Designing an antibody against a DUF302 domain-containing protein

The target is a DUF302 domain-containing protein from Alphaproteobacteria, possibly one domain of a longer chain. Its site is mostly helical, with one short loop, and mixes nonpolar surface with several lysines and a glutamate.

The target sequence is: MTEATTIESAYSFTDTLQRLRSALESKGLTIFAVIDQREAARSVGLDMPPTTLLVYGNPKGGTPLMLAAPDFGLELPLKVLVREDPARKTLVVYLSAKTLEGKHGLPAGLAEKLAGAEPLIAAAVSAGKSN

The binder is an antibody Fv, which starts as: VH: EVQLVESGGGLIQPGGSLRLSCVVSGFTIRKNMVSWIRQAPGKGLEWVSVIVGPRYIEYADSVKGRFTISRDSSQNTLYLQMNSLRAEDTAVYYCAREYKNTLAWGQGTLVTVSS VL: DIQMTQSPSPLSASVGDRVTITCQASQDILNDLNWYQQKPGKAPKLLIHDADKLEAGVPSRFSGSGSGTDFTFTISSLQPEDIATYYCQQNDILRYTFGGGTKVEIK

This is the structural model for those sequences.
Amino acid sequence: MTEATTIESAYSFTDTLQRLRSALESKGLTIFAVIDQREAARSVGLDMPPTTLLVYGNPKGGTPLMLAAPDFGLELPLKVLVREDPARKTLVVYLSAKTLEGKHGLPAGLAEKLAGAEPLIAAAVSAGKSN
Amino acid sequence: EVQLVESGGGLIQPGGSLRLSCVVSGFTIRKNMVSWIRQAPGKGLEWVSVIVGPRYIEYADSVKGRFTISRDSSQNTLYLQMNSLRAEDTAVYYCAREYKNTLAWGQGTLVTVSS
Amino acid sequence: DIQMTQSPSPLSASVGDRVTITCQASQDILNDLNWYQQKPGKAPKLLIHDADKLEAGVPSRFSGSGSGTDFTFTISSLQPEDIATYYCQQNDILRYTFGGGTKVEIK
Repeated sequence: MTEATTIESAYSFTDTLQRLRSALESKGLTIFAVIDQREAARSVGLDMPPTTLLVYGNPKGGTPLMLAAPDFGLELPLKVLVREDPARKTLVVYLSAKTLEGKHGLPAGLAEKLAGAEPLIAAAVSAGKSN
Repeated sequence: EVQLVESGGGLIQPGGSLRLSCVVSGFTIRKNMVSWIRQAPGKGLEWVSVIVGPRYIEYADSVKGRFTISRDSSQNTLYLQMNSLRAEDTAVYYCAREYKNTLAWGQGTLVTVSS
Repeated sequence: DIQMTQSPSPLSASVGDRVTITCQASQDILNDLNWYQQKPGKAPKLLIHDADKLEAGVPSRFSGSGSGTDFTFTISSLQPEDIATYYCQQNDILRYTFGGGTKVEIK
């Protein structure tokens, strides 16, 4: 089982979502979908903590990978999950590019092509570094 | 240890054809990204062509239609078939493996196109 | 294709000088940029990967920085063995490209 990467955001749930969307889009990445799982739960009479999945990517980078390994399309576009824990802390969760290595016949080392967004995610939810 | 050894370079007249070979070891060519890069004498590096997996093949515009990249997995060898050669194709041709965003290079083979 | 514009070319400096080479991409490539050193008659050698990560065994006087479109390669104190041509290379897409090169010479 592949372990996810989890970052505690310095910001509220709503601000974290806004910051992630802005950071990804400012670097030319597309947000293909925003999936609000709490809203989905409420639509069937259930509830859960705030939980939203951002589905993002860049066809310019992803298409060659899928041509190199057609079934790798199961792993694309990339995703980042934003959720609140029971203490109302906002967590940002994603599967690192490292965990995609070799999946679905992807040629060796090519998963690294997908790692570029990870620093953007981390920076967007950090309080900023002192000098 | 990853090794790439190019061969097949030589002197050829314009309009001629030549096939370059790159024998690799330390990895299987079928499961890796391997490319051709060239360097004209005294000039910079120019990407030429790449083959990745079963369906991704690309060429630089300057060679498209004249050069064909291929591989033989049983011999762990990459090929570059160069047709309709021109003086501007004169260069040292390297093969290179890309792994985790970095290149490992062969020593190169010189192709000279002149009358 | 992503064009990589590298400057200066060439560059002359004295032993001990701080040397700075810049590379500009025609579009945002995040941190997907490598720096190579090439000595005459040799294949290029990787120095810096992913903009700022030093390859194992490479002296600490070499460094890289930048993201997006603007990248910088620095030799903090030039040594005689650093005479070479330096290239940036984008690896953001599988059709990677190189800068034009910067030949570094000792005055």

Residues are numbered sequentially along each chain, not by an antibody convention. Binder residues are labelled heavy-chain or light-chain, and all others belong to the target. Every structure and binding effect here is computed rather than measured. Each candidate is compared with the parent, the best design so far.

The first candidate has serine in place of heavy-chain Asn32 and asparagine in place of heavy-chain Gly53, and is predicted to underperform the parent. Heavy-chain Asn32 only grazes Pro107 and Ala108, as heavy-chain Gly53 does Ala68 and Pro107. The candidate cannot be placed reliably on the target. A side chain may fit poorly where glycine sits, but either swap could be responsible.

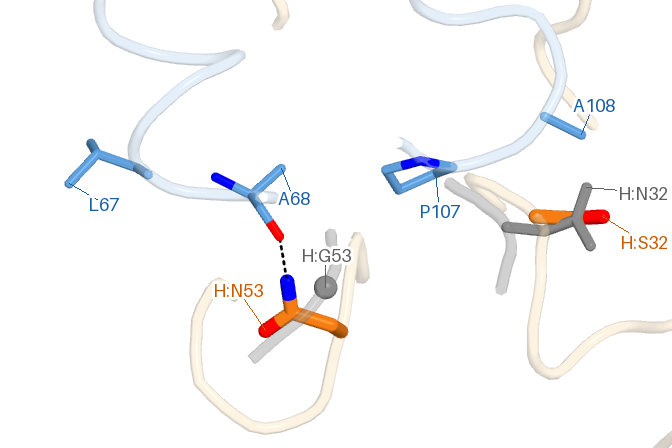
Heavy-chain Asn32 to serine and Gly53 to asparagine near Leu67, Ala68, Pro107 and Ala108, with old side chains gray, new ones orange and target residues blue. Here and below, any dashes link polar atoms that lie close in one sampled model; the text follows the consensus of the predictions, so the two can differ.

Phenylalanine in place of heavy-chain Asn32, with glycine in place of light-chain Asp28, is expected to lower affinity. Light-chain Asp28 rests against Lys27 and forms a salt bridge with it, which glycine cannot do. That is a plausible cost, though the pose is uncertain and the bulky phenylalanine may also contribute.

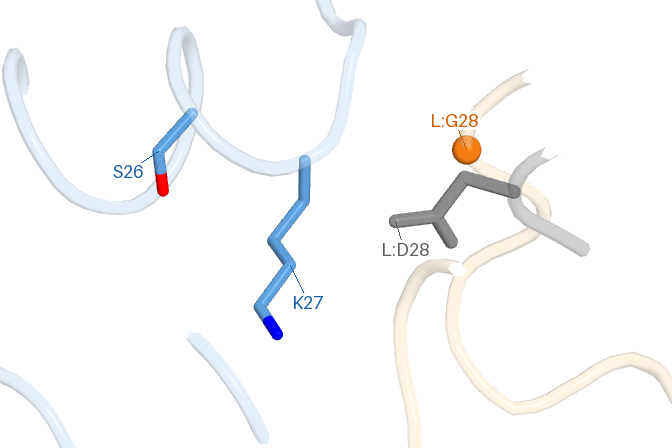
Light-chain Asp28 to glycine, with Ser26 and Lys27.

Putting isoleucine in place of heavy-chain Tyr99 and glutamate in place of light-chain Asn91 hurts predicted binding. In the parent, the tyrosine lies against loop residues Ala108 and Gly109, while the asparagine makes a backbone hydrogen bond with Lys113. Branched isoleucine may cover the loop less well than a flat ring, but no dependable structure shows this, and the two effects cannot be separated.

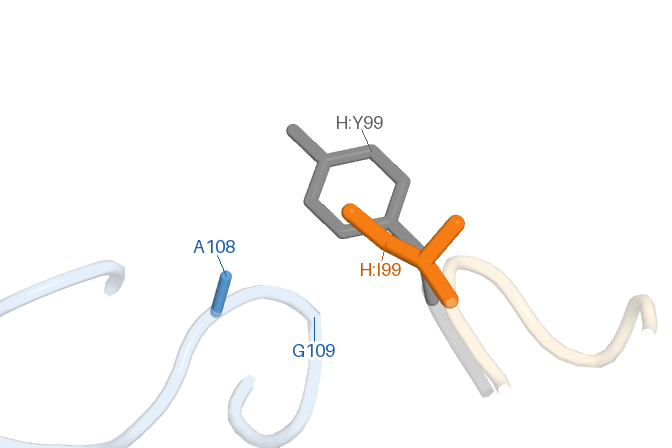
Heavy-chain Tyr99 to isoleucine, with Ala108 and Gly109.

With threonine in place of light-chain Leu94, the binder is predicted to perform like the parent, which is retained. The leucine contacts Pro64 and Lys113. Threonine's contacts are unresolved, but the result suggests that a large nonpolar side chain is not essential here.

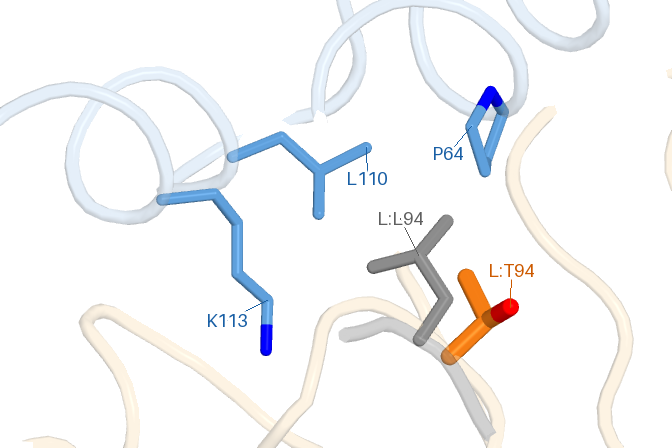
Light-chain Leu94 to threonine, with Pro64, Leu110 and Lys113.

Leucine in place of heavy-chain Tyr56, alongside aspartate in place of light-chain Asn91, is expected to reduce affinity. The tyrosine spans Pro64, Leu67 and Ala68, a nonpolar patch that leucine may cover less fully. The pose is unclear, so either swap may be at fault. Neither candidate that puts an acid at light-chain 91 gains from having Lys113 nearby, although both carry another swap.

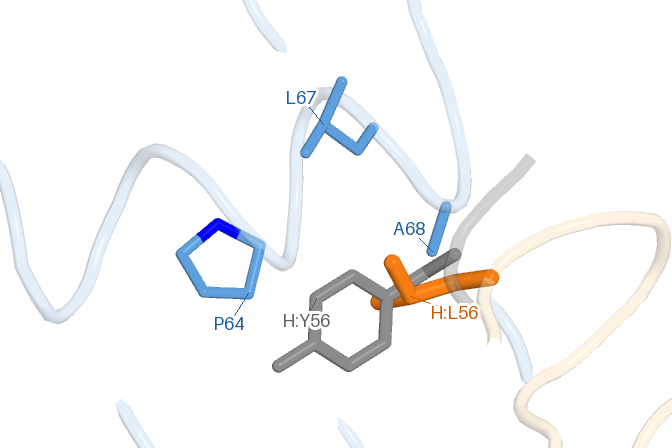
Heavy-chain Tyr56 to leucine, with Pro64, Leu67 and Ala68.

Glycine in place of heavy-chain Arg55 weakens modelled binding. The arginine only brushes Leu67 and Pro70, so its contacts explain little, and the candidate has no trustworthy pose. Glycine may leave this surface uncovered or make CDR-H2 too flexible.

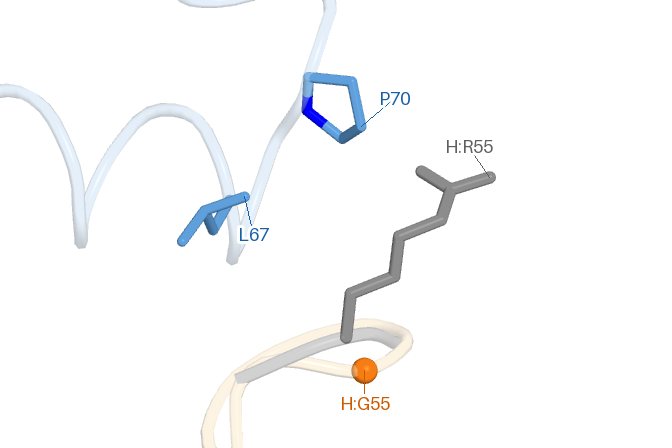
Heavy-chain Arg55 to glycine, with Leu67 and Pro70.

The candidate with lysine in place of light-chain Leu30 is predicted to fall short of the parent. The leucine nestles against Lys27, Gly116 and Leu120. Although the new arrangement is uncertain, lysine would bring a charge to a largely nonpolar spot and could repel Lys27.

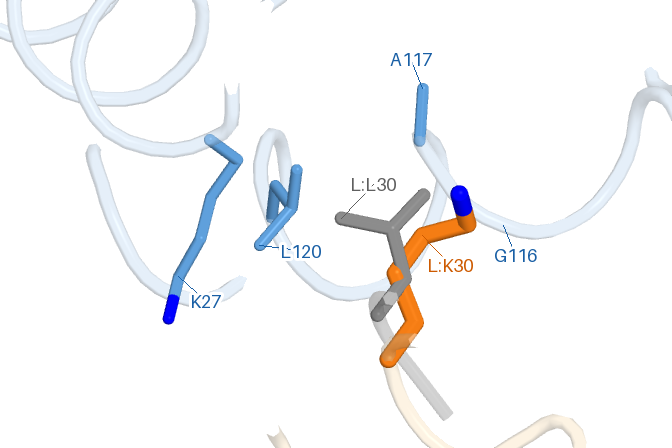
Light-chain Leu30 to lysine, with Lys27, Gly116, Ala117 and Leu120.

Alanine in place of heavy-chain Val52 is expected to raise affinity, and this candidate becomes the parent. Valine presses against Ala68 and Pro107, whereas alanine hardly reaches them. Lost contact does not itself explain a gain, but the smaller side chain may let neighboring residues settle more comfortably on the target.

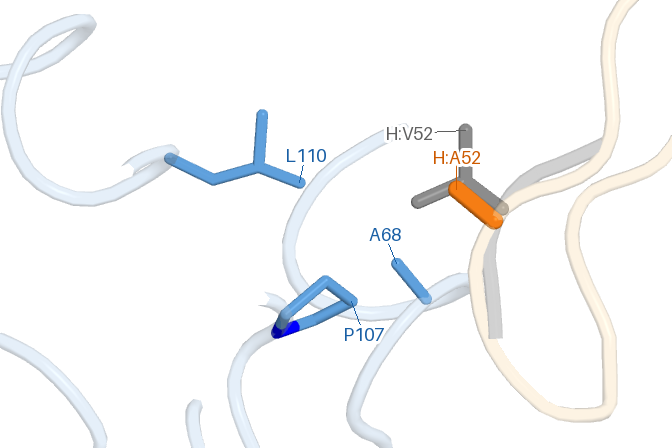
Heavy-chain Val52 to alanine, with Ala68, Pro107 and Leu110.

Combining histidine in place of heavy-chain Tyr56 with serine in place of light-chain Leu94 hurts predicted binding badly. In this parent, the tyrosine still covers Pro64, Leu67 and Ala68, and the leucine touches Pro64, Leu65, Leu110 and Lys113. No reliable pose emerges. Both replacements are smaller and more polar, so together they may strip too much nonpolar contact from around Pro64.

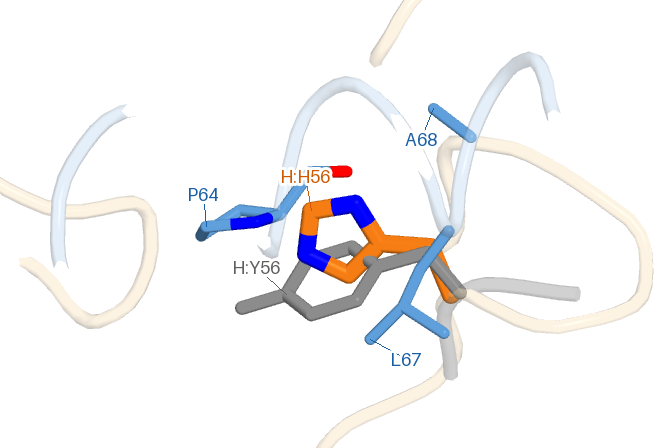
Heavy-chain Tyr56 to histidine, with Pro64, Leu67 and Ala68.

With glutamate in place of light-chain Ile93, the binder is predicted to outperform the parent, and the swap is carried forward. Isoleucine merely leans on Lys60, while glutamate forms a salt bridge with it. That charge pairing probably accounts for the gain, which comes even though heavy-chain Lys100 loses its backbone hydrogen bond to Gly109 and its contact with Glu112.

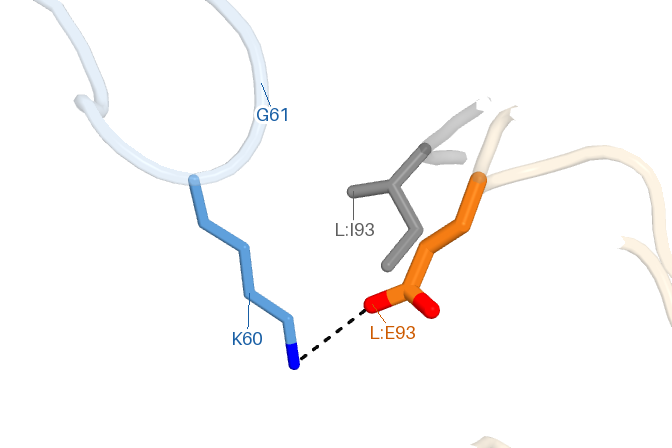
Light-chain Ile93 to glutamate, with Lys60 and Gly61.

Serine in place of light-chain Asn91 is expected to leave affinity about the same, so the parent stays. Both residues make the backbone hydrogen bond with Lys113, which suggests that either small, uncharged polar side chain can serve.

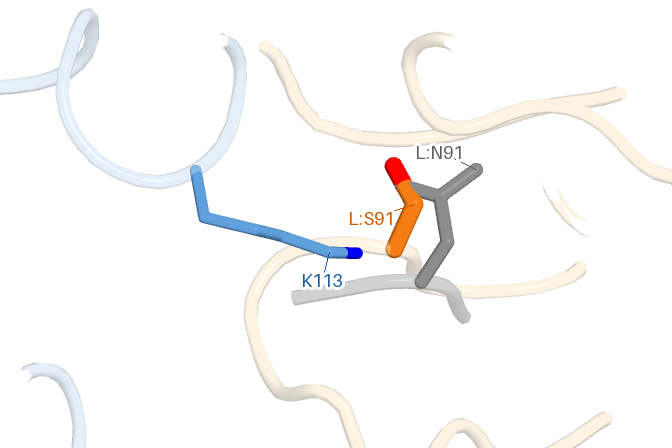
Light-chain Asn91 to serine, with Lys113.

Introducing glutamate in place of heavy-chain Gly53 and asparagine in place of light-chain Glu93 sharply weakens modelled binding. Asparagine lacks the charge for the salt bridge with Lys60, and glutamate adds bulk and charge where glycine skims Ala68 and Pro107. Either could matter, and the candidate's placement is too uncertain to say more.

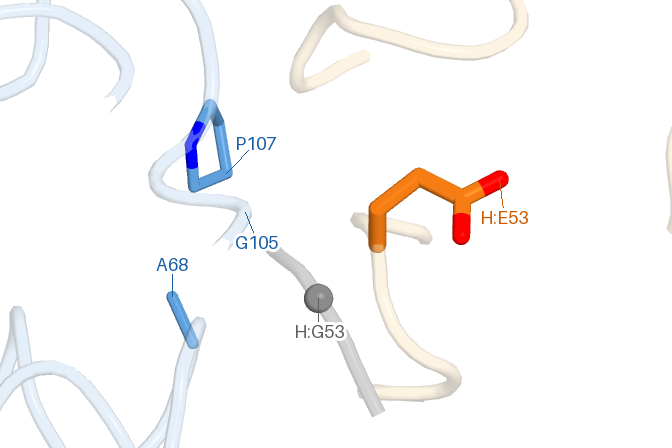
Heavy-chain Gly53 to glutamate, with Ala68, Gly105 and Pro107.

The candidate with methionine in place of heavy-chain Gly53 and tyrosine in place of heavy-chain Arg97 is predicted to perform far below the parent. The arginine has only marginal contact with Ala108, and the new contacts cannot be established. Asparagine, glutamate and methionine at heavy-chain 53 all accompany losses, hinting at limited room or a backbone shape that needs glycine, but none is tested alone.

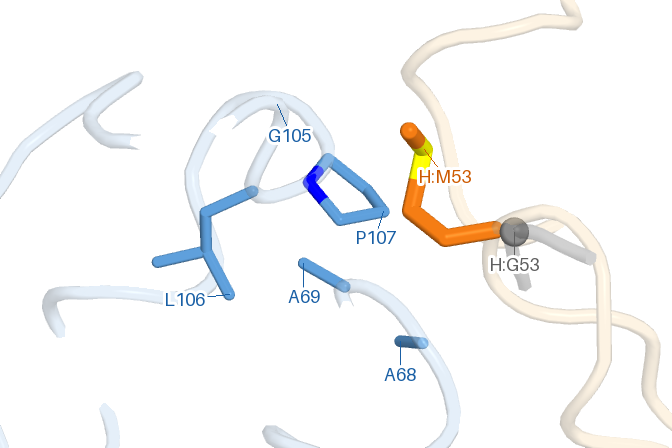
Heavy-chain Gly53 to methionine, laid onto the parent's pose, with Ala68, Ala69, Gly105, Leu106 and Pro107.

Arginine in place of heavy-chain Tyr99 is expected to lower affinity. The ring's contact with Ala108 and Gly109 dwindles to a light touch on Ala108, and a new contact between heavy-chain Pro54 and Ala68 does not compensate. As the earlier isoleucine candidate hints, this stretch of loop seems to suit a flat aromatic face.

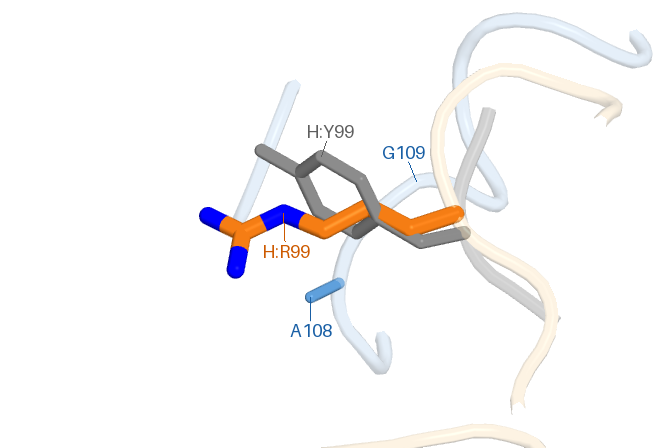
Heavy-chain Tyr99 to arginine, with Ala108 and Gly109.

Pairing tyrosine in place of heavy-chain Arg55 with threonine in place of light-chain Leu94 helps predicted binding, and both swaps join the parent. By this stage the arginine lies against Leu67 and Pro70 and shares a backbone hydrogen bond with Leu67, and tyrosine keeps all of this. Threonine touches Pro64 and Lys113, where leucine in this parent reaches only Lys113, and heavy-chain Pro54 gains contact with Ala68. Threonine alone is neutral in the starting design, so the ring may be the contributor, suiting this nonpolar surface better than a charge. The parents differ, however, which leaves that unproven.

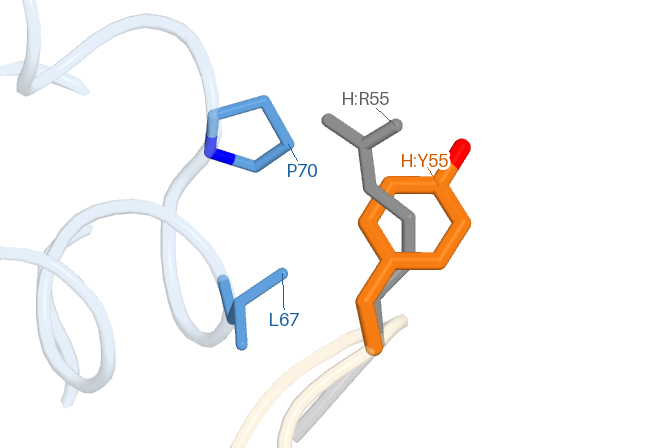
Heavy-chain Arg55 to tyrosine, with Leu67 and Pro70.

With leucine in place of heavy-chain Pro54 and serine in place of light-chain Asn91, the binder is predicted to surpass the parent, and both swaps are kept. Proline sits against Ala68 and Pro70. Leucine keeps the Pro70 contact and forms a backbone-to-backbone hydrogen bond with Ala68, probably through the amide hydrogen that proline lacks. Serine preserves the bond with Lys113, while heavy-chain Met33 loses contact with Leu110. Since serine alone is neutral in the previous parent, leucine is the likelier source of the gain.

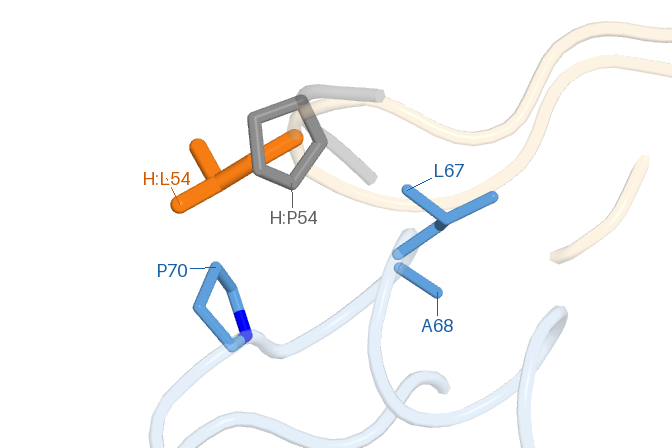
Heavy-chain Pro54 to leucine, with Leu67, Ala68 and Pro70.

This candidate is the best overall, carrying heavy-chain Ala52, Leu54 and Tyr55 and light-chain Ser91, Glu93 and Thr94. It is predicted to bind far better than the starting design, with moderate confidence in the modelled interface.

Its sequence is: VH: EVQLVESGGGLIQPGGSLRLSCVVSGFTIRKNMVSWIRQAPGKGLEWVSVIAGLYYIEYADSVKGRFTISRDSSQNTLYLQMNSLRAEDTAVYYCAREYKNTLAWGQGTLVTVSS VL: DIQMTQSPSPLSASVGDRVTITCQASQDILNDLNWYQQKPGKAPKLLIHDADKLEAGVPSRFSGSGSGTDFTFTISSLQPEDIATYYCQQSDETRYTFGGGTKVEIK

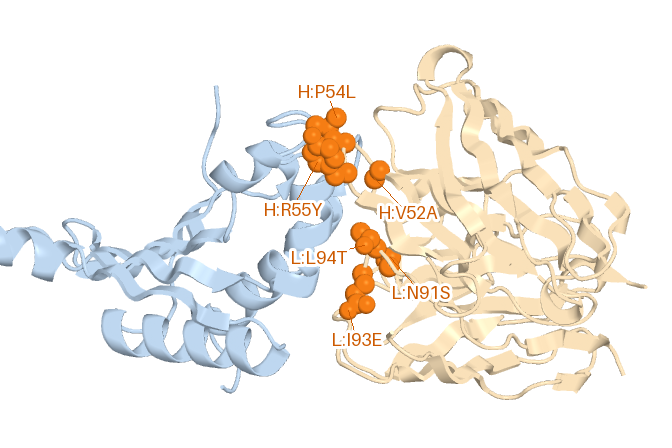
The final complex, with the target pale blue, the binder pale orange and side chains that differ from the start as orange spheres.

Against this target, the predictions favor nonpolar and aromatic cover for the patch formed by Pro64, Leu67, Ala68 and Pro70. Heavy-chain Leu54, Tyr55 and Tyr56 provide it, with backbone hydrogen bonds from the first two, while heavy-chain 52 is best small and 53 is safest as glycine. The target's loop favors a ring at heavy-chain 99, flanked by backbone bonds from heavy-chain Lys31 to Ala108 and from heavy-chain Lys100 to Gly109, the latter present again in the final model.

The lysines pair with acids at particular positions: light-chain Glu93 with Lys60, light-chain Asp28 with Lys27 and heavy-chain Glu98 with Lys113. Leucine suits light-chain 30, serine or asparagine suits light-chain 91, and threonine suffices at light-chain 94. The predictions argue against lysine at light-chain 30, glycine at heavy-chain 55 and arginine at heavy-chain 99. On the weaker evidence of paired swaps, they also discourage enlarging heavy-chain Gly53, replacing heavy-chain Asn32 or Tyr56, putting an acid at light-chain 91 and giving up the salt bridges to Lys27 and Lys60.